# Mutating a minibinder against lethal factor

The target was lethal factor, the zinc protease component of anthrax toxin; the sequence used may represent just one domain.

Target sequence: MREGKPREIDEVLSVGKDVHDKYGEDIDNLSAATLKESKSGVLGFFDGGGGIALNKRYLDSKKMDKAIDEAISDGYHPPRGKKTGLQSVAAHEYGHKLTEAAGRRHGKSLDAMADEIVKEARQTTGHRGVVKMASKISKYATVSNAEAVAEAFTDVYCNGGRAKRESIAIVNALDKRFGL

Starting minibinder, 69 residues: MSIDVEVFLYDIPPDLYIVVETFAYNDKGEMIDSALRSIRLPGKHGVEPTAEEIKAVVREALEALLAKL

The predicted pose of the binder on its target:
Amino acid sequence: MREGKPREIDEVLSVGKDVHDKYGEDIDNLSAATLKESKSGVLGFFDGGGGIALNKRYLDSKKMDKAIDEAISDGYHPPRGKKTGLQSVAAHEYGHKLTEAAGRRHGKSLDAMADEIVKEARQTTGHRGVVKMASKISKYATVSNAEAVAEAFTDVYCNGGRAKRESIAIVNALDKRFGL
Amino acid sequence: MSIDVEVFLYDIPPDLYIVVETFAYNDKGEMIDSALRSIRLPGKHGVEPTAEEIKAVVREALEALLAKL
Repeated sequence: MREGKPREIDEVLSVGKDVHDKYGEDIDNLSAATLKESKSGVLGFFDGGGGIALNKRYLDSKKMDKAIDEAISDGYHPPRGKKTGLQSVAAHEYGHKLTEAAGRRHGKSLDAMADEIVKEARQTTGHRGVVKMASKISKYATVSNAEAVAEAFTDVYCNGGRAKRESIAIVNALDKRFGL
Repeated sequence: MSIDVEVFLYDIPPDLYIVVETFAYNDKGEMIDSALRSIRLPGKHGVEPTAEEIKAVVREALEALLAKL
């Protein structure tokens, strides 16, 4: 039996509560993947079936804070503000979940929905292209539109009104797909 | 009509990403549409991509753009 760290689990579940409160969406399952079964260095992933898995090696608030702060310092992810590193990673994966849920509501794949959201944000922000827009958020946001939405969601969740205007535009477009 | 292509290289350890955005403009210079394609090159952090790797992603992005027109 894996001995849980109630604080770390509560940190992740608090993101789930915030997502539920705003969007009415729940993660159908939440799990910790053992590093023995997954690749070293992977912090978290969305499984496409409505669940989120976290790397068990980093299910430790101090280790995750350190790993995320190094990535933030290198420009790979948005700032985490007053959120913990675990909350930041969970928010990123919930961003994927929300994009998939929006897609289901509108008869679109996750990727097609992300394309639509990011294109709308590009128009709102006045950027010529989506890659340049996403680069204002983080390096990881540039590699696909799905990642841009997840990174934008993380930025807004962690930083509120101090988030990048590009992140705010993406999340506003996402929110519209939920009637918000 | 004119077509622009932008190629970006992102080093995100341990990998390298090639990201290509293509744009179509009408004769008045107004954007008609755009497309994005990317590839992850596993383990290639710090390694310059080959011309063939870049060309493949550019081809995919151009084909995606043309499908919209």

The target site combined charged residues (Asp115, Lys119, Arg122, Arg128), a small nonpolar patch (Gly129, Val130, Val131), the stretch from Lys139 to Asn145, and Tyr76. Most lay in helices, with Tyr76, Arg128, Gly129 and Ser144 in loops. The binder faced them mainly with three strands.

All structures and outcomes here, whether gains, losses or ties, are computational predictions rather than measurements. Each mutant was built from and compared with the parent sequence, meaning the best design up to that point. Mutated positions always belong to the binder.

## 1. Glu21 to Pro

Changing Glu21 to Pro was very strongly disfavored by the calculation. From the second strand, Glu21 had rested against the target's Gly129, Val130 and Val131 and hydrogen-bonded to the backbone of both valines. The mutant could not be placed reliably. Proline cannot make those side-chain bonds and fits strands badly, so either problem may have contributed.

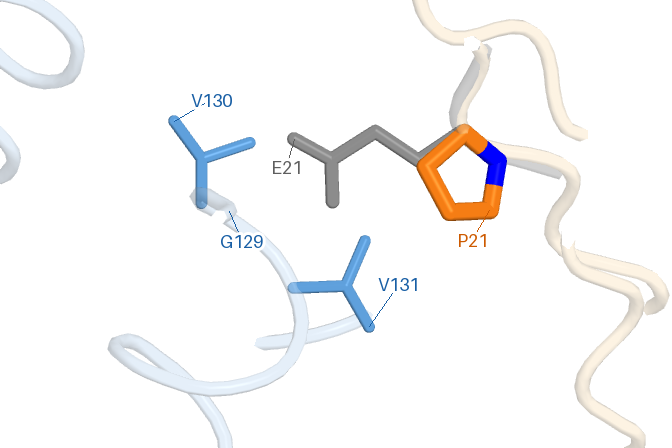
Glu21 to Pro, overlaid on the parent's pose near Gly129, Val130 and Val131, with the old side chain gray, the new one orange and target residues blue. Only one of the repeated predictions is pictured each time, with dashes for its possible hydrogen bonds; the text goes by what most predictions agree on, which may be fewer bonds.

## 2. Tyr10 to Leu

With Tyr10 changed to Leu, the design was predicted to bind more tightly. This first-strand side chain traded contact with the target's Val131 and Thr142 for Val143. The binder's Val19 and Leu36 shifted from Val131 to Val143 and Val130, respectively. Its Lys68 gained a salt bridge to the target's Asp115, while its Ile12 lost Lys139. A smaller side chain may have let the sheet settle differently. Leu10 was carried forward.

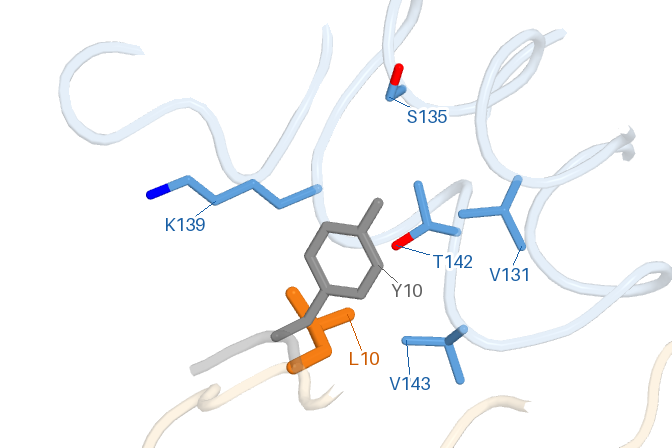
Tyr10 to Leu, with the target's Val131, Thr142 and Val143.

## 3. Asp4 to Asn, Glu21 to Thr

Asp4 to Asn plus Glu21 to Thr gave a far poorer predicted binder. No dependable pose emerged. Asparagine removed the charge behind Asp4's salt bridge from the first strand to the target's Arg128, and threonine was probably too short to reach the backbone that Glu21 had bonded. The two effects could not be separated.

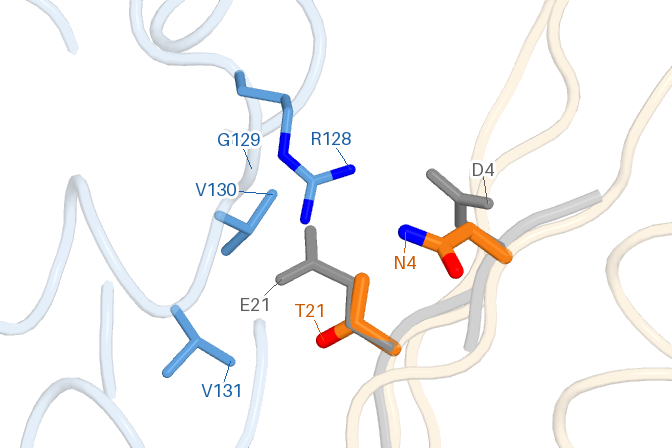
Asp4 to Asn and Glu21 to Thr, superimposed on the parent's pose beside target residues Arg128 to Val131.

## 4. Phe8 to Ile

Replacing Phe8 with Ile was predicted to diminish binding sharply. Both side chains reached from the first strand to the target's Val131, but the mutant lost the binder's Val19 contact with Val143 and its Lys68 bridge to Asp115. Perhaps a flat ring supported the docking geometry better than a short, branched side chain.

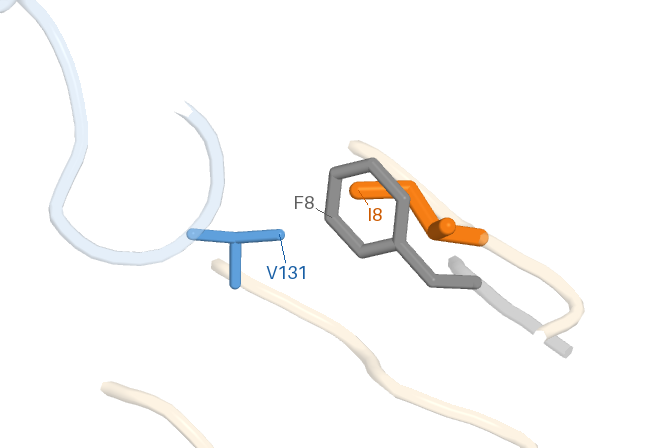
Phe8 to Ile next to the target's Val131.

## 5. Asp4 to Leu, Phe23 to Met

The mutant combining Asp4 to Leu and Phe23 to Met was predicted to bind much more weakly. Leu4 still touched the target's Arg128 but could not form a salt bridge. On the second strand, Met23 only grazed Arg128 and Gly129, which the phenyl ring had covered. The binder's Tyr25 gained a bond to the Arg128 backbone, but its Lys68 left Asp115 and approached the target's Lys119, a potentially repulsive pairing.

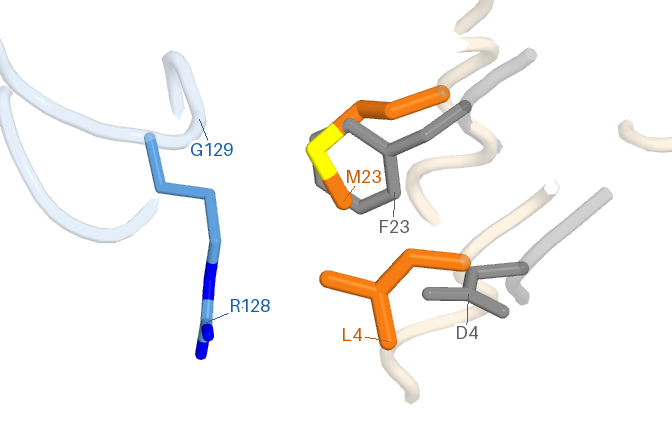
Asp4 to Leu and Phe23 to Met around the target's Arg128 and Gly129.

## 6. Ile12 to Trp, Ser38 to Leu

Ile12 to Trp together with Ser38 to Leu was heavily disfavored by the calculation. Ile12, on the first strand, had nestled against the target's Tyr76 and Tyr140, while Ser38, on the third, had hydrogen-bonded to the Val143 backbone. The mutant's placement was uncertain. Tryptophan may have been too bulky, and leucine lacked serine's hydroxyl.

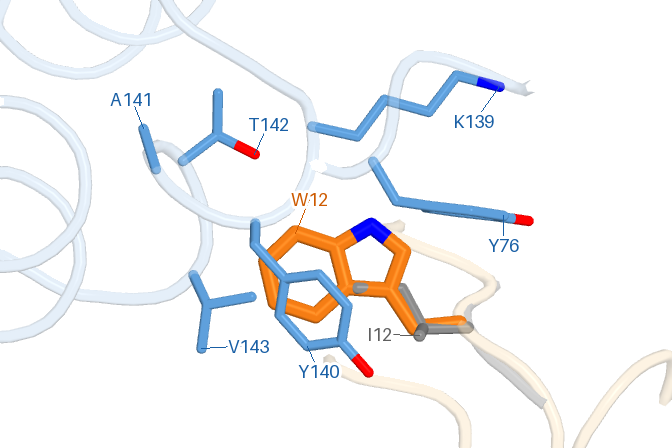
Ile12 to Trp, laid over the parent's pose near the target's Tyr76, Lys139 and Tyr140.

## 7. Asp4 to Gln, Ser38 to Asp

Asp4 to Gln with Ser38 to Asp also produced a much poorer predicted binder. Again there was no trustworthy pose. Glutamine could not replace the charge facing the target's Arg128. Aspartate, which normally cannot donate a hydrogen bond, may have been a poor substitute for serine beside the Val143 backbone.

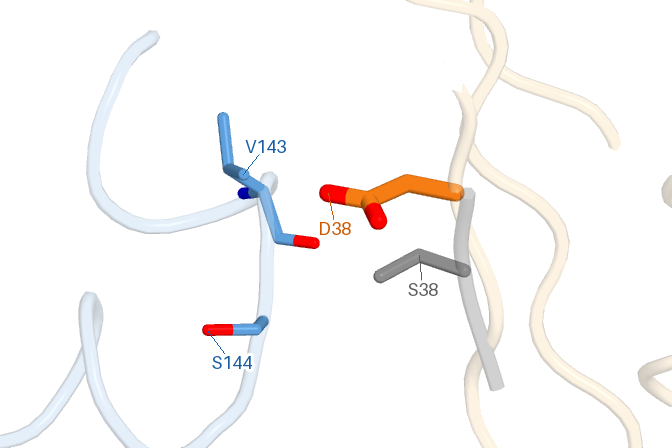
Ser38 to Asp beside the target's Val143 and Ser144.

## 8. Asp4 to Arg, Phe8 to Ile

Pairing Asp4 to Arg with Phe8 to Ile was predicted to diminish binding. Arg4 made no lasting target contact, understandably for a positive charge replacing a partner of Arg128. Ile8 still met Val131, and the binder's Lys68 again lost Asp115. The setback was smaller than with Ile8 alone, which the contacts did not clearly explain.

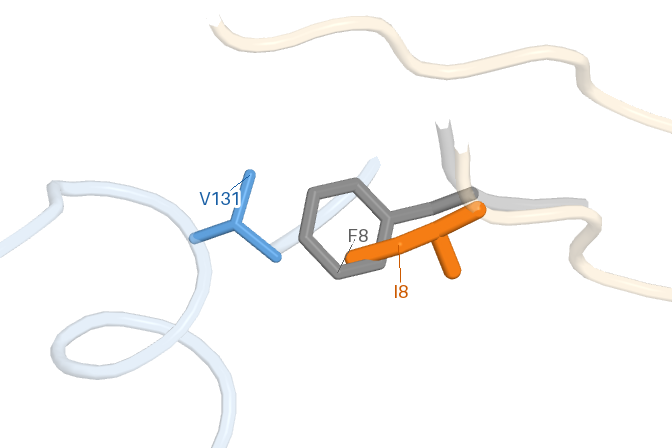
Phe8 to Ile in the double mutant, with the target's Val131.

## 9. Phe8 to Tyr, Ile32 to Leu

Phe8 to Tyr and Ile32 to Leu together made a better predicted binder. Tyr8 kept an aromatic ring against the target's Val131, while position 32, on the third strand, had no consistent target contact before or after. The contacts offered no explanation, and neither mutation could claim the credit alone. Both entered the parent sequence.

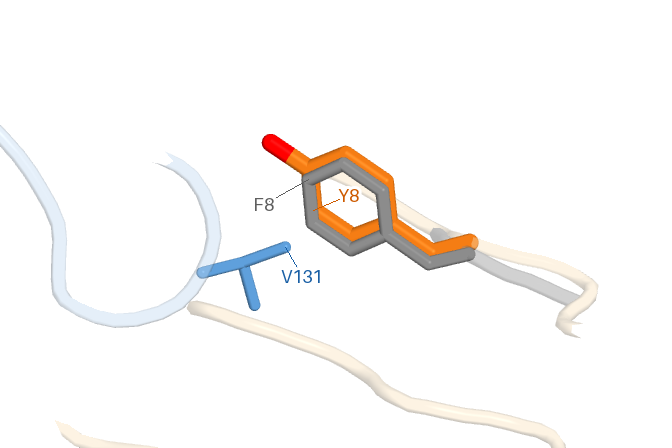
Phe8 to Tyr alongside the target's Val131.

## 10. Pro13 to Gly, Met31 to Gln

With Pro13 changed to Gly and Met31 to Gln, the design was predicted to bind more weakly. Both positions lay in loops. Glycine gave up proline's contact with the target's Tyr76, and glutamine exchanged methionine's packing against Arg128 for a hydrogen bond to its backbone. The binder's Leu10, Val19 and Lys68 also lost Thr142, Val143 and Asp115, respectively. The new bond apparently did not compensate.

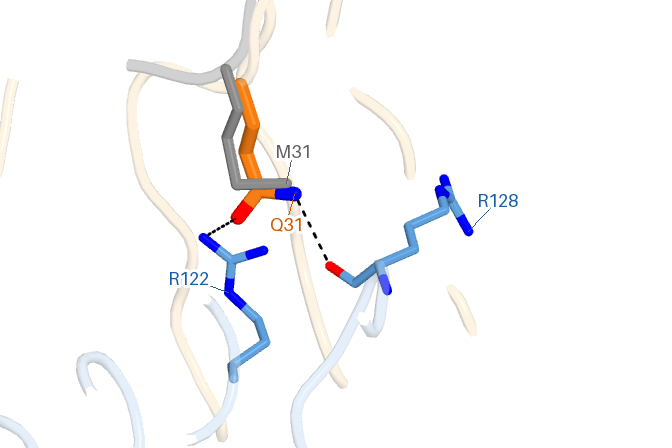
Met31 to Gln near the target's Arg122 and Arg128.

## 11. Leu10 to Tyr, Met31 to Gln

Reverting Leu10 to Tyr alongside Met31 to Gln was strongly disfavored by the calculation. Leu10 had been touching the target's Thr142 and Val143; tyrosine touched Val131 and Thr142 instead. Gln31 again bonded to the Arg128 backbone. The binder's Val19 lost Val143, and its Leu36 moved from Val130 and Ser144 to Val131, partly undoing the rearrangement in mutant 2.

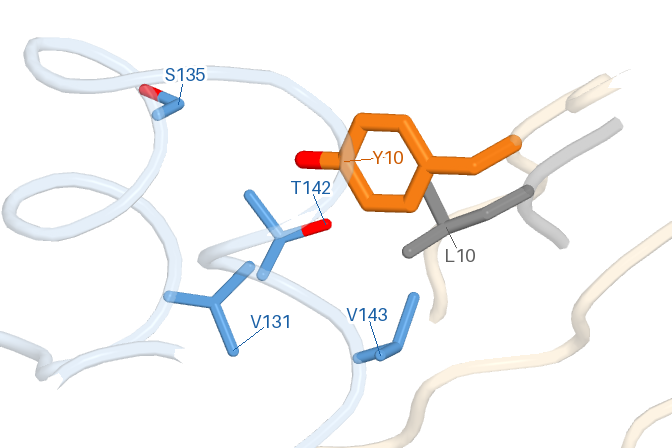
Leu10 to Tyr in the Gln31 mutant, with the target's Val131, Thr142 and Val143.

## 12. Leu10 to Tyr, Pro13 to Gly

Leu10 to Tyr combined with Pro13 to Gly left predicted binding about unchanged, so the parent sequence stayed. Tyr10 again met the target's Val131 and Thr142, and Gly13 lost Tyr76. New contacts from the binder's Tyr8 to Lys132, Val19 to Val131 and Met31 to Arg122 may have offset the losses. This tie cast suspicion on Gln31 in the preceding two mutants, although it was never tested alone.

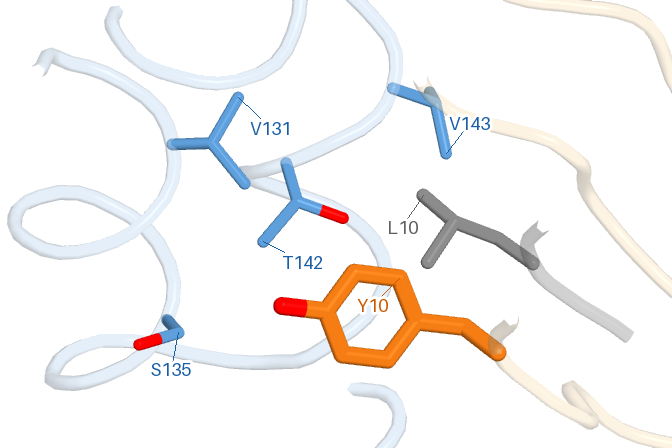
Leu10 to Tyr in the Gly13 mutant, with the target's Val131, Thr142 and Val143.

## 13. Asp4 to Glu, Leu10 to Ile

Asp4 to Glu plus Leu10 to Ile was predicted to boost binding. Glu4 preserved the salt bridge to the target's Arg128, while Ile10 kept Thr142 and let go of Val143. Glutamate's longer reach or isoleucine's preference for strands could have helped, but neither was isolated. Both mutations were carried forward.

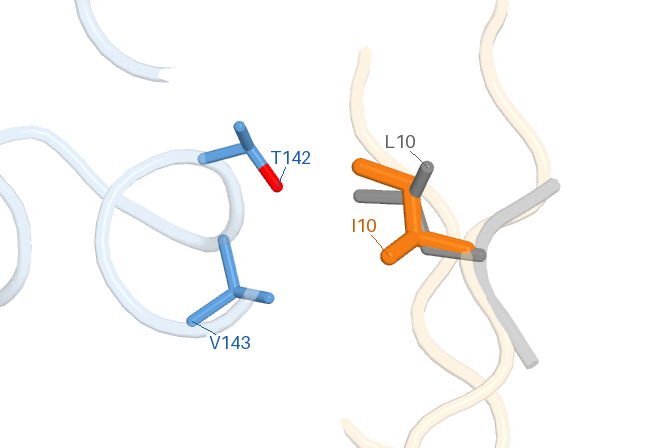
Leu10 to Ile beside the target's Thr142 and Val143.

## 14. Val19 to His, Glu21 to Tyr

Val19 to His with Glu21 to Tyr resulted in a far poorer predicted binder. The calculation found no convincing docked arrangement. On the second strand, a larger, polar histidine replaced the valine that had met the target's Val143. Tyrosine probably could not reproduce glutamate's bonds to the Val130 and Val131 backbone.

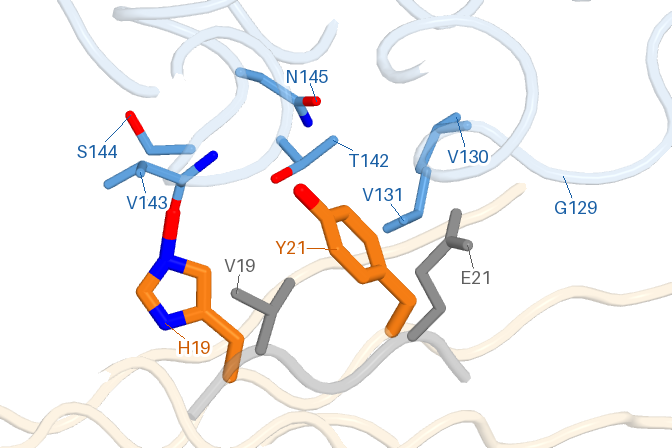
Val19 to His and Glu21 to Tyr, with the target's Gly129, Val130, Val131 and Val143.

## 15. Glu21 to Lys, Phe23 to Trp

Glu21 to Lys and Phe23 to Trp were jointly predicted to diminish binding greatly. This mutant also lacked a reliable pose. Lysine's ammonium group could not accept hydrogen bonds from the target's backbone as glutamate could, and tryptophan may have crowded Arg128 and Gly129.

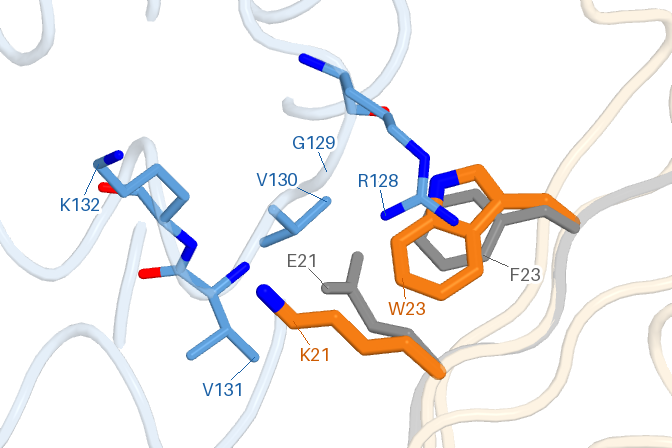
Glu21 to Lys and Phe23 to Trp, overlaid on the parent's pose by target residues Arg128 to Lys132.

## 16. Phe23 to Pro

The Phe23 to Pro mutant was predicted to bind more weakly. Proline did not maintain contact with the target's Arg128 or Gly129. The binder's Glu4 and Glu6 both lost their bridges to Arg128, and its Ser34 lost a hydrogen bond to Arg122, though its Met31 now touched that residue. The phenyl ring may have held Arg128 in position, or proline may have distorted the strand.

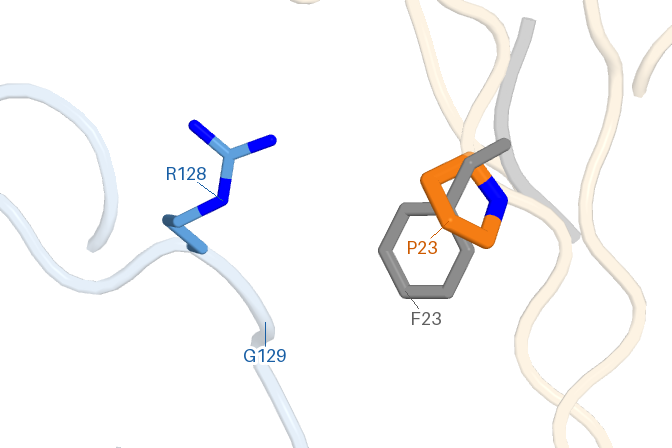
Phe23 to Pro near the target's Arg128 and Gly129.

## 17. Glu6 to Gln, Ile10 to Phe

Glu6 to Gln with Ile10 to Phe was disfavored by the calculation, and by a wide margin. On the first strand, neutral Gln6 only brushed the target's Arg128, where glutamate had formed a salt bridge. Phe10 kept Thr142 and added Val131, but the binder's Phe23, Ser34 and Leu36 lost Arg128, Arg122 and Ser144, respectively. The missing charge, the larger side chain or both may have been responsible.

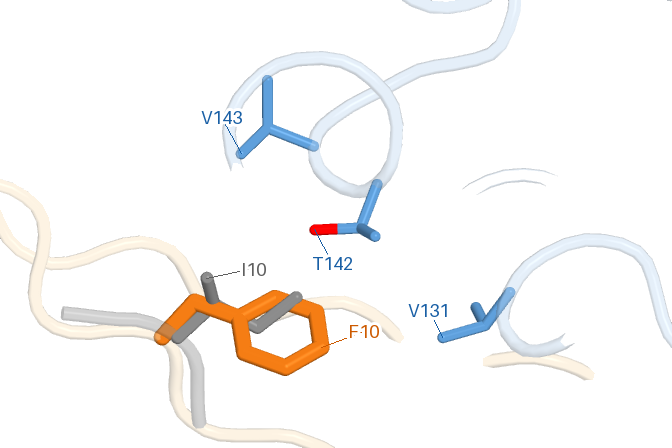
Ile10 to Phe with the target's Val131, Thr142 and Val143.

## The resulting design

Mutant 13 was the best overall, carrying Asp4 to Glu, Phe8 to Tyr, Tyr10 to Ile and Ile32 to Leu relative to the start. It was a far better predicted binder than the starting design, with a confidently modelled interface.

Final sequence: MSIEVEVYLIDIPPDLYIVVETFAYNDKGEMLDSALRSIRLPGKHGVEPTAEEIKAVVREALEALLAKL

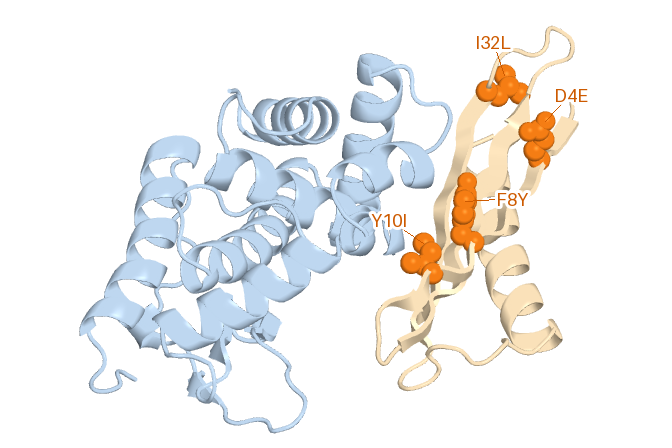
The final complex, with the target pale blue, the binder pale orange and side chains differing from the start as orange spheres.

## What this target wants from a binder

The predictions favored glutamate at binder position 21, bonded to the backbone of the target's Val130 and Val131. Every mutant that replaced it lost a dependable pose, though only proline was tested alone. Around the target's Arg128, they favored acids at binder positions 4 and 6, with Phe23 and Met31 lying against the arginine.

Against the target's Val131, they favored an aromatic ring at position 8. Near Thr142, they leaned toward leucine or isoleucine at position 10, although tyrosine was tolerated in one combination. The best design also retained Ile12 by the target's tyrosines, Val19 against Val143 and Ser38 at its backbone, each challenged only in double mutants.

The calculations argued against proline at positions 21 and 23, isoleucine at 8, and combinations that removed the acids facing Arg128 or put bulkier side chains at 12, 19 or 38.